# Side-chain substitutions in a minibinder against a peptidase M15A domain

The target is a peptidase M15A C-terminal domain-containing protein, possibly just one domain of it.

Target sequence: MMNDNLFNEIDLSERLSPHFTVGEMMRSGEAVKRRIKNVPKTEGRDGEVLREEVMENLKALCECVLEPLRRHVGRVIVTSGYRSPVLNKAIHGAFDSQHLRGEAVDIHVTGAEMCRKYATVLRQTDFDQMILEPLEATCKRWIHISYRRDGRNRHQILGEK

Starting binder: QRAYDAAARIDARAGYDLYRAAYTNIVQSSSPMTEEELRARLRALREEVMRRYPGVFSEEDFQ

Modelled complex:
Amino acid sequence: MMNDNLFNEIDLSERLSPHFTVGEMMRSGEAVKRRIKNVPKTEGRDGEVLREEVMENLKALCECVLEPLRRHVGRVIVTSGYRSPVLNKAIHGAFDSQHLRGEAVDIHVTGAEMCRKYATVLRQTDFDQMILEPLEATCKRWIHISYRRDGRNRHQILGEK
Amino acid sequence: QRAYDAAARIDARAGYDLYRAAYTNIVQSSSPMTEEELRARLRALREEVMRRYPGVFSEEDFQ
């Protein structure tokens, strides 16, 4: 039996929205490498955002941002979604990262044309923050995109020019 | 020879995850910075990941 323990407590096949699953948002190769259980806890330390809130934030992000994107560009590949506090620290994420709350995803793009196409669609959503790598950067591009369920979305776009 | 090419692949994933997270952190903190300061911070990050993960990042990756 392989290492089933990382996700035994949560149904990874459950859908957050028509085309996005719980498992997609929890997936982390770094978590597997370090044997970090990257799922939101039902109980935790003071200040930790817990499973119920994380799942509601992810559902909102999927419905309001990712599903609209998918309808225009096809399959969307999430490279990072929810990050537990241990995982976020291990990869030097910001202590107040929106990934800790299930409010952000990093999505894969191949090259500058795909990045512009995605950004054009994402600009039409009620997103909170979009971070674009400079178009001249070459190898493994991504877009960081976030959404706040409380409706205080900034429509902020950041990145080097 | 090399018993664990898997170790090199694991280092690549770690390097890219660190780069993405640190890049996001710098850019999210950029509001008080001038363009020159932001470029300097991002250049320093690129130099750091090339030094720490020499088989994973090269100057070609950042041109």

Every structure and every effect on binding described here is predicted by computation, not measured.

## Helix 1 and nearby positions on helix 2

Round 1 makes two substitutions in the binder's helix 1, I10V and Y16W. Ile10 rests against the target's Lys33, while Tyr16 has no lasting contact with the target. The new binder is predicted to outperform the starting design by a wide margin, and it becomes the working design.

Val10 lets go of Lys33, and Trp16 lies against the target's Arg141. The binder's Arg20 and Glu48 also gain hydrogen bonds, to the target's Thr79 backbone and His92 respectively. A broad indole ring suits an arginine neighbour, but the two substitutions arrive together, so neither can take the credit alone.

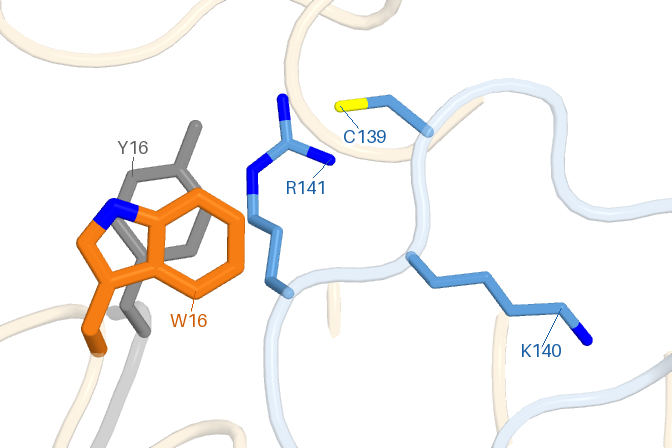
Y16W beside the target's Cys139, Lys140 and Arg141, with the old side chain gray, the new one orange and target residues blue. The close-ups each come from a single predicted structure, whose polar contacts are dashed; the text follows the consensus of the predictions, so the two can differ.

Round 2 pairs D17R with R52F. The binder's Asp17 hydrogen-bonds to the target's Ser28 and to the backbone of Gly29 and Glu30, while Arg52, on helix 2, forms a salt bridge with that same Glu30. With both substitutions, the binder is expected to bind much less tightly.

Neither new residue keeps a steady contact, and the binder docks differently. Arginine cannot accept hydrogen bonds as a carboxylate does, and phenylalanine cannot form a salt bridge, so either loss could be responsible.

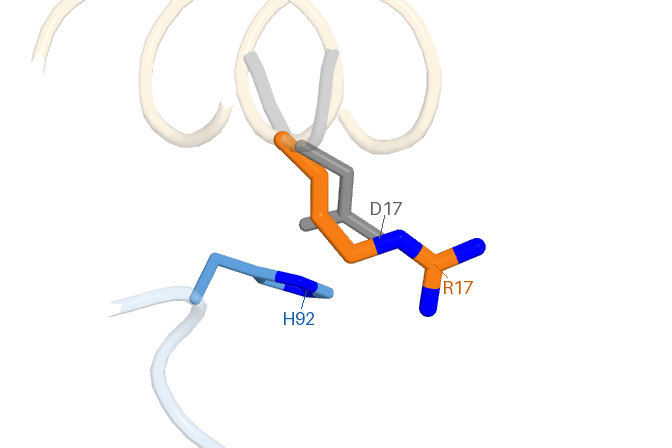
D17R with the target's His92, the old binder laid onto the new pose.

Round 3 tries A21G, removing the methyl group that the binder sets against the target's Ile91. I read this as a predicted loss for binding.

Gly21 only grazes the target's Arg83, Ile91, His92 and Gly93, although the binder's Ala22 gains contacts with Ile91 and His92. Glycine probably gives up a snug hydrophobic fit, and it also tends to loosen a helix.

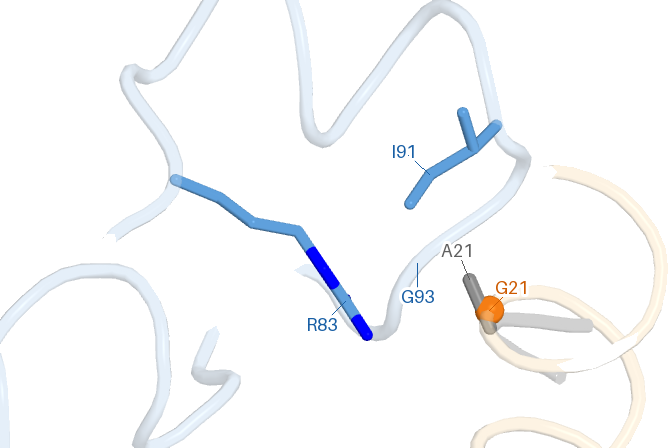
A21G among the target's Arg83, Ile91 and Gly93.

Round 4 tests V49I, at a helix 2 position with no steady target contact. The variant is predicted to underperform the working design.

Ile49 stays clear of the target too, yet contacts along helix 1 change: the binder's Tyr23 gains packing, while its Leu18 leaves the target's His92 and its Arg20 loses the bond to the Thr79 backbone. The extra bulk may nudge the helices, but no direct contact explains the result.

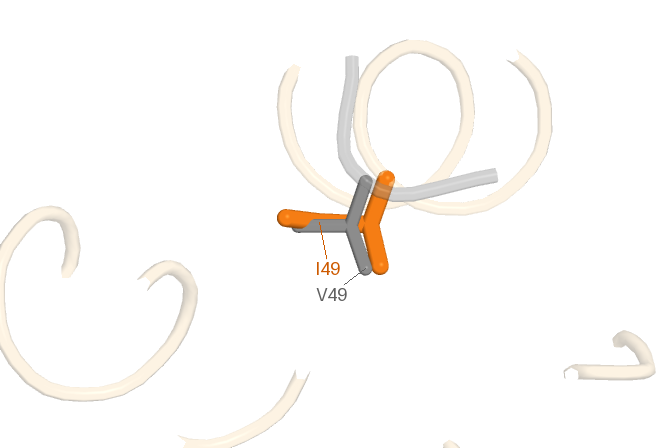
V49I, with no target residue near enough to draw.

## The middle of helix 1

Round 5 introduces R20Y. The binder's Arg20 forms a salt bridge with the target's Asp106, hydrogen-bonds to the Thr79 backbone and leans on Trp142. With tyrosine here, binding is expected to be weaker.

The binder takes another pose, in which Tyr20 merely brushes the target's Pro134 and Arg141. This site seems to call for arginine's combination of reach, positive charge and hydrogen-bond donors.

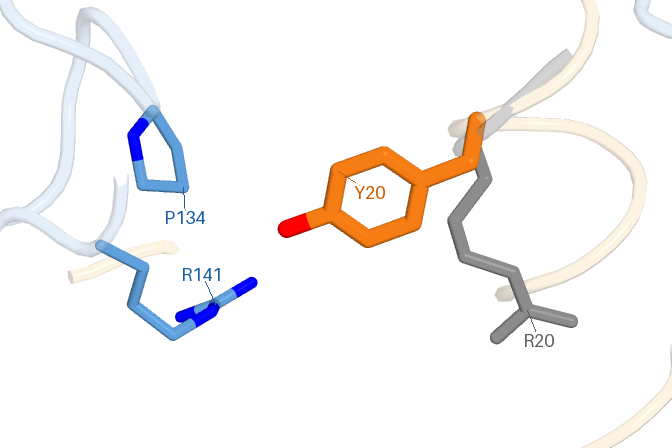
R20Y with the target's Pro134 and Arg141, the old binder laid onto the new pose.

Round 6 combines W16F and A21G, shrinking the binder residues that touch the target's Arg141 and Ile91 respectively. The pair amounts to a predicted loss for binding.

The pose changes, Phe16 finds no stable partner, and Gly21 hardly reaches the target's His92. Since A21G is unfavourable by itself, this round cannot tell us how much the smaller ring costs.

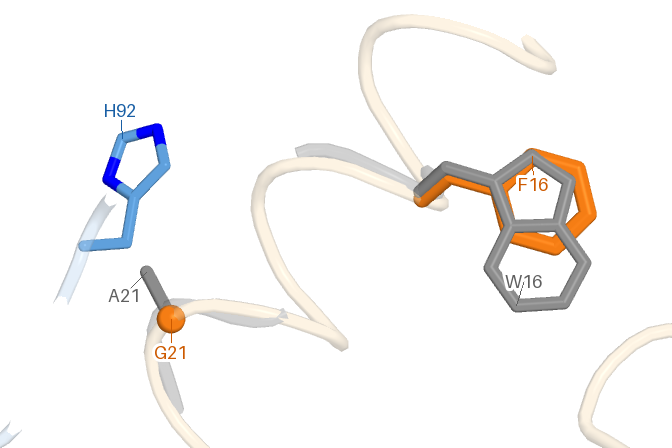
A21G and W16F with the target's His92, the old binder laid onto the new pose.

Round 7 puts a longer side chain at the Ile91 contact with A21Q. The model places this binder far below the working design.

Gln21 hydrogen-bonds to the target's Arg83 and packs against Ile91 and His92. Elsewhere, however, the binder's Asp17 loses its bond to the target's Ser28, and its Asp11 loses the salt bridge to Lys33. Making room for glutamine probably displaces the helix. Notice that a residue can gain contacts while the design as a whole suffers.

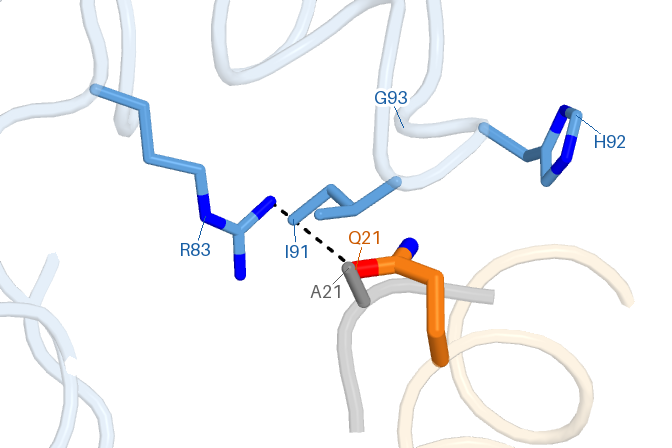
A21Q among the target's Arg83, Ile91, His92 and Gly93.

Round 8 makes A14K and N25Y. The binder's Ala14 sits against the target's Glu30 and Lys33, and its Asn25 hydrogen-bonds to the His92 backbone while lying along Gly93 and Ala94. With this pair, the binder is expected to bind far more weakly.

No reliable pose emerges, so there are no new contacts to interpret. Both substitutions put larger side chains at close contacts, and crowding at either is a possible cause.

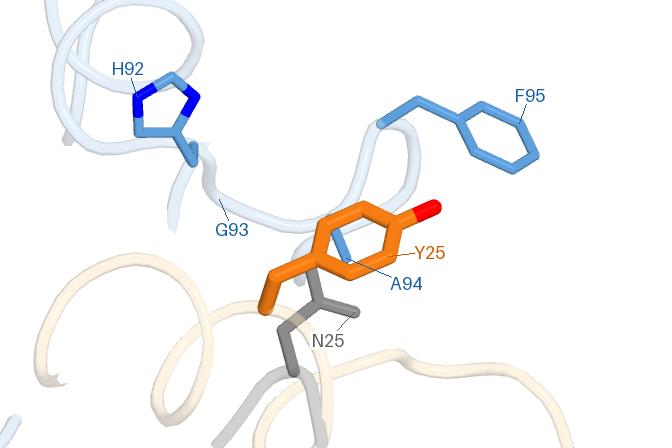
N25Y near the target's His92, Gly93, Ala94 and Phe95.

Round 9 joins L18K to D61W. The binder's Leu18 packs against the target's Ile91 and His92, while Asp61, in a loop, makes a backbone hydrogen bond to the target's Arg141. Together they come out as a large predicted loss.

The binder settles in a different orientation, with neither new residue steadily engaged. Lysine's charge is plausibly a poor match for Ile91, though the bulky tryptophan may contribute as well.

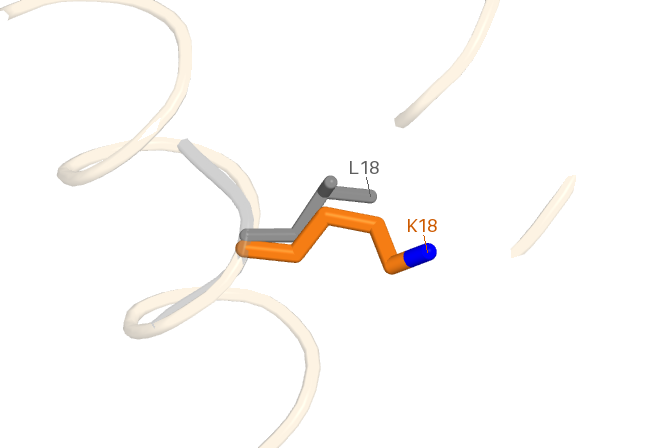
L18K, the old binder laid onto the new pose, with no target residue near enough to draw.

## Polar side chains along helix 1

Round 10 shortens a side chain by one methylene with Q28N. The binder's Gln28 hydrogen-bonds to the target's Gln129 and packs against Ile131. The variant is predicted to fall well short of the working design.

Asn28 keeps the hydrogen bond but loses the packing. This suggests that glutamine's carbon chain matters alongside its amide, although asparagine's weaker preference for helices may add to the cost.

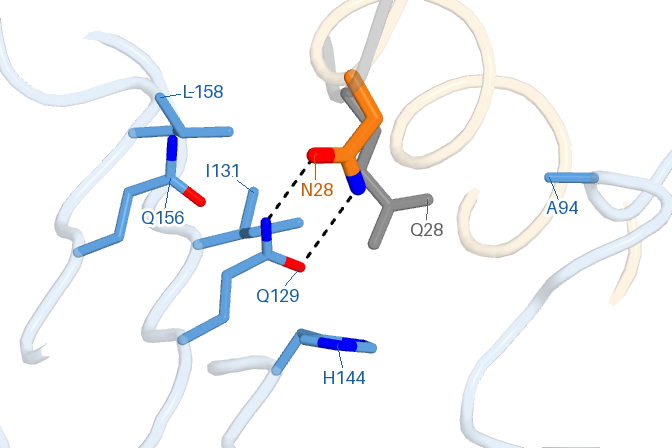
Q28N with nearby target residues, including Gln129, Ile131 and His144.

Round 11 lengthens a side chain by one methylene with D17E. Asp17 is the binder residue bonded to the target's Ser28 and the Gly29 and Glu30 backbone. With glutamate, the binder is expected to bind much more tightly, and this becomes the working design.

Glu17 keeps those hydrogen bonds and adds packing against the target's Ser28 and Ile91. The binder's Arg20 also gains a bond to the Thr79 side chain. The carboxylate probably caps backbone NH groups at the start of a target helix, while the extra carbon fills space beside Ile91.

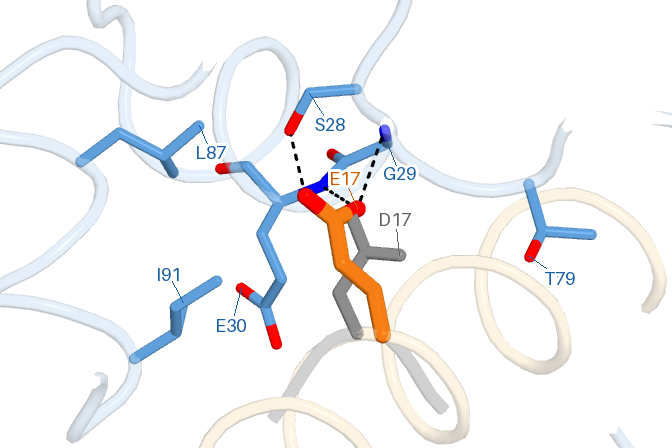
D17E with nearby target residues, including Ser28, Gly29, Glu30 and Ile91.

## Helix 2 and the target's His92

Round 12 makes T24A and E48D. The binder's Thr24 lightly touches the target's Ile131, Trp142 and His144, and its Glu48 hydrogen-bonds to His92. I count the pair as a predicted loss for binding.

Ala24 only skims Ile131, Asp48 no longer bonds to His92, and the salt bridge from the binder's Arg52 to the target's Glu30 disappears. Aspartate may be too short, but its effect cannot be separated from that of T24A.

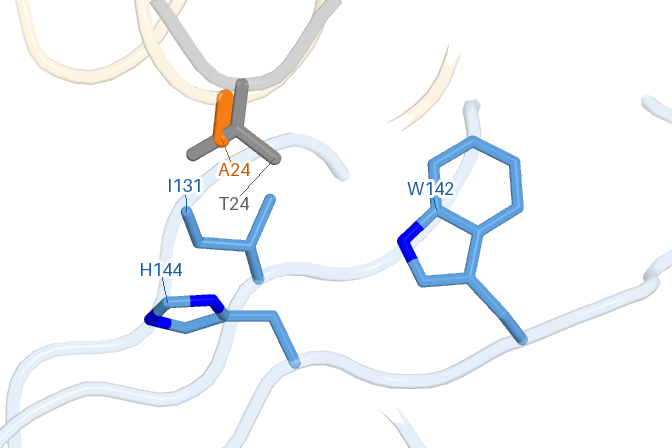
T24A beside the target's Ile131, Trp142 and His144.

Round 13 reverses the charge at the His92 contact with E48R. The binder is predicted to perform about like the working design, which keeps Glu48.

Arg48 also hydrogen-bonds to the target's His92, and packs against it. Histidine can donate or accept a hydrogen bond, so reach and flexibility appear to matter more here than the sign of the charge.

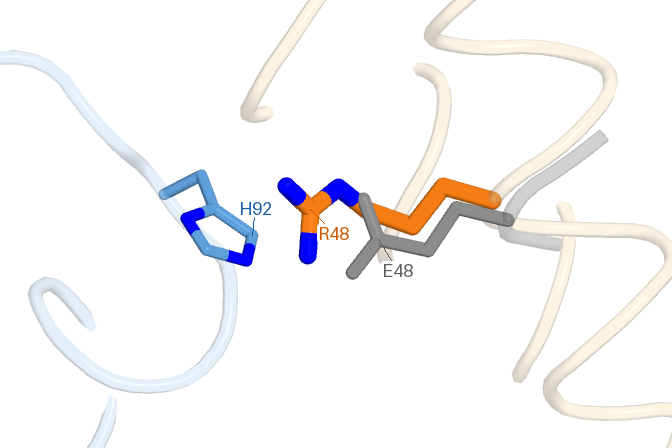
E48R beside the target's His92.

Round 14 offers the same histidine an aromatic partner through E48Y. With tyrosine, the binder is expected to bind less tightly.

Tyr48 makes only glancing contact with the target's His92, and the hydrogen bond is gone. A rigid ring presumably cannot place its polar tip as freely as glutamate or arginine can.

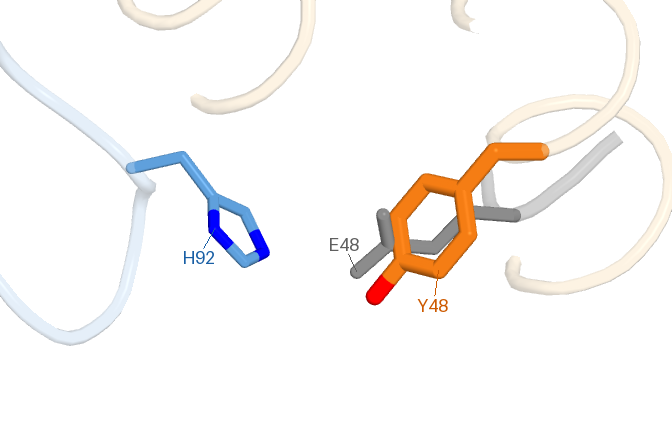
E48Y beside the target's His92.

## Helix 1 beside the target's Glu30 and Ile91

Round 15 combines V10A and A14R. The binder's Val10 just brushes the target's Lys33, and its Ala14 rests on Gly29 and Glu30. On prediction, the pair is a loss for binding.

Ala10 has no steady contact. Arg14 hydrogen-bonds to the target's Gly29 backbone and adds packing on Lys33, but the binder's Arg52 loses its salt bridge to Glu30. The new arginine may disturb that charged cluster, though V10A could also be responsible.

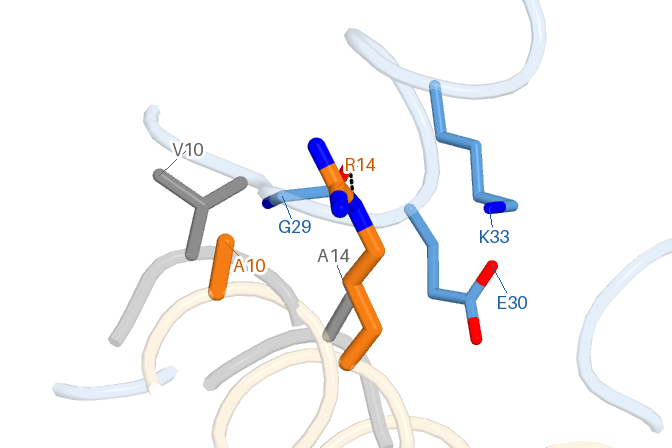
A14R and V10A near the target's Gly29, Glu30 and Lys33.

Round 16 tests A14P at the same contact with the target's Gly29 and Glu30. The model rates it about level with the working design, so Ala14 stays.

Pro14 keeps both contacts and reaches the target's Lys33. The binder's Tyr4 gains packing, while its Asp11 salt bridge and Glu48 hydrogen bond are lost. Proline usually strains a helix, but here gains and losses may cancel.

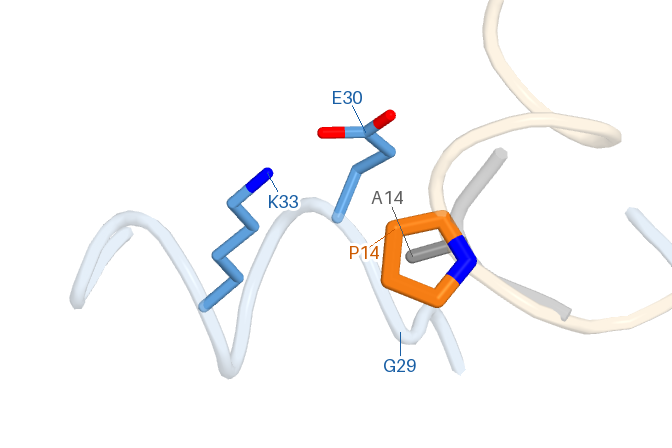
A14P near the target's Gly29, Glu30 and Lys33.

Round 17 returns to A21G, now with Glu17 present and Ala21 still against the target's Ile91. With glycine, the binder is expected to bind far less tightly.

Gly21 again makes only faint contacts, and the binder's Arg20 loses its bond to the target's Thr79 side chain. A penalty in both backgrounds supports the idea that the methyl group helps seat the helix.

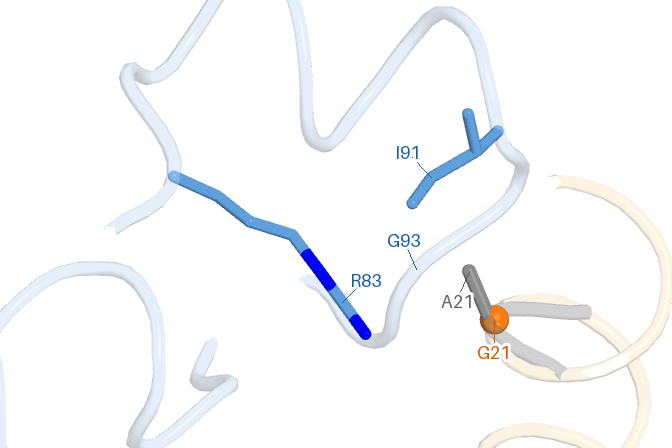
A21G among the target's Arg83, Ile91 and Gly93.

Round 18 makes A14F and L18R. The binder's Ala14 contacts the target's Gly29 and Glu30, and its Leu18 now contacts Glu30 and Ile91. I take the result as a large predicted loss.

Phe14 packs against the target's Glu30 and Lys33, while Arg18 touches Ile91 and hydrogen-bonds to His92. The pose shifts, however, and the binder's Arg20, Ala22 and Asn25 each lose a contact. One or both larger side chains probably push the helix out of position.

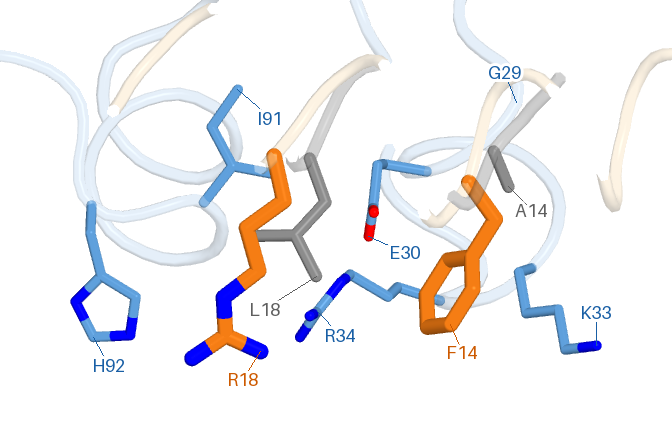
L18R and A14F with nearby target residues, including Glu30, Lys33, Ile91 and His92.

## What the target asks of a binder

The best design overall is the one from round 11, carrying I10V, Y16W and D17E. It is predicted to bind far better than the starting design, and its interface is modelled with confidence.

Final binder: QRAYDAAARVDARAGWELYRAAYTNIVQSSSPMTEEELRARLRALREEVMRRYPGVFSEEDFQ

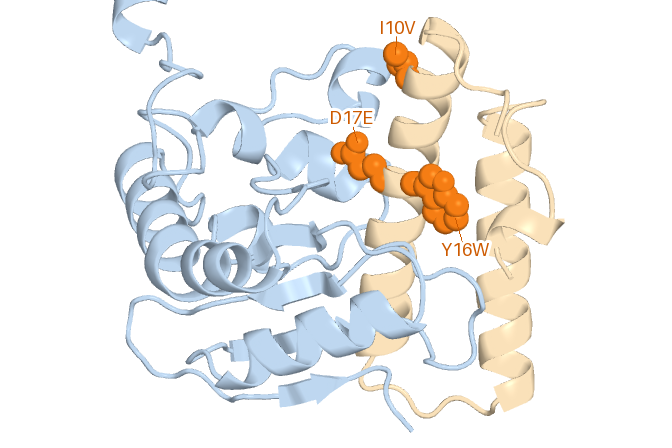
The whole final complex, with the target pale blue, the binder pale orange and the side chains that differ from the start as orange spheres.

The predictions favour an interface carried mainly by the binder's helix 1. Position 17 does best with glutamate, bonded to the target's Ser28 and neighbouring backbone. Position 20 favours arginine, reaching the target's Asp106 and Thr79. Position 21 favours alanine against the target's Ile91, with both glycine and glutamine faring worse. Position 28 favours glutamine, long enough to bond to the target's Gln129 while packing on Ile131. On helix 2, position 48 takes a long, flexible side chain of either charge toward the target's His92.

Evidence from paired substitutions is less certain, but it supports keeping the binder's Trp16, Leu18, Asn25 and Arg52. Position 14 accommodates compact alanine or proline, and every pair that places a large residue there does worse.

The predictions argue against adding bulk where the helix lies close to the target, or shortening side chains that only just reach their partners. A new contact appears worthwhile only when it leaves the rest of the interface well seated.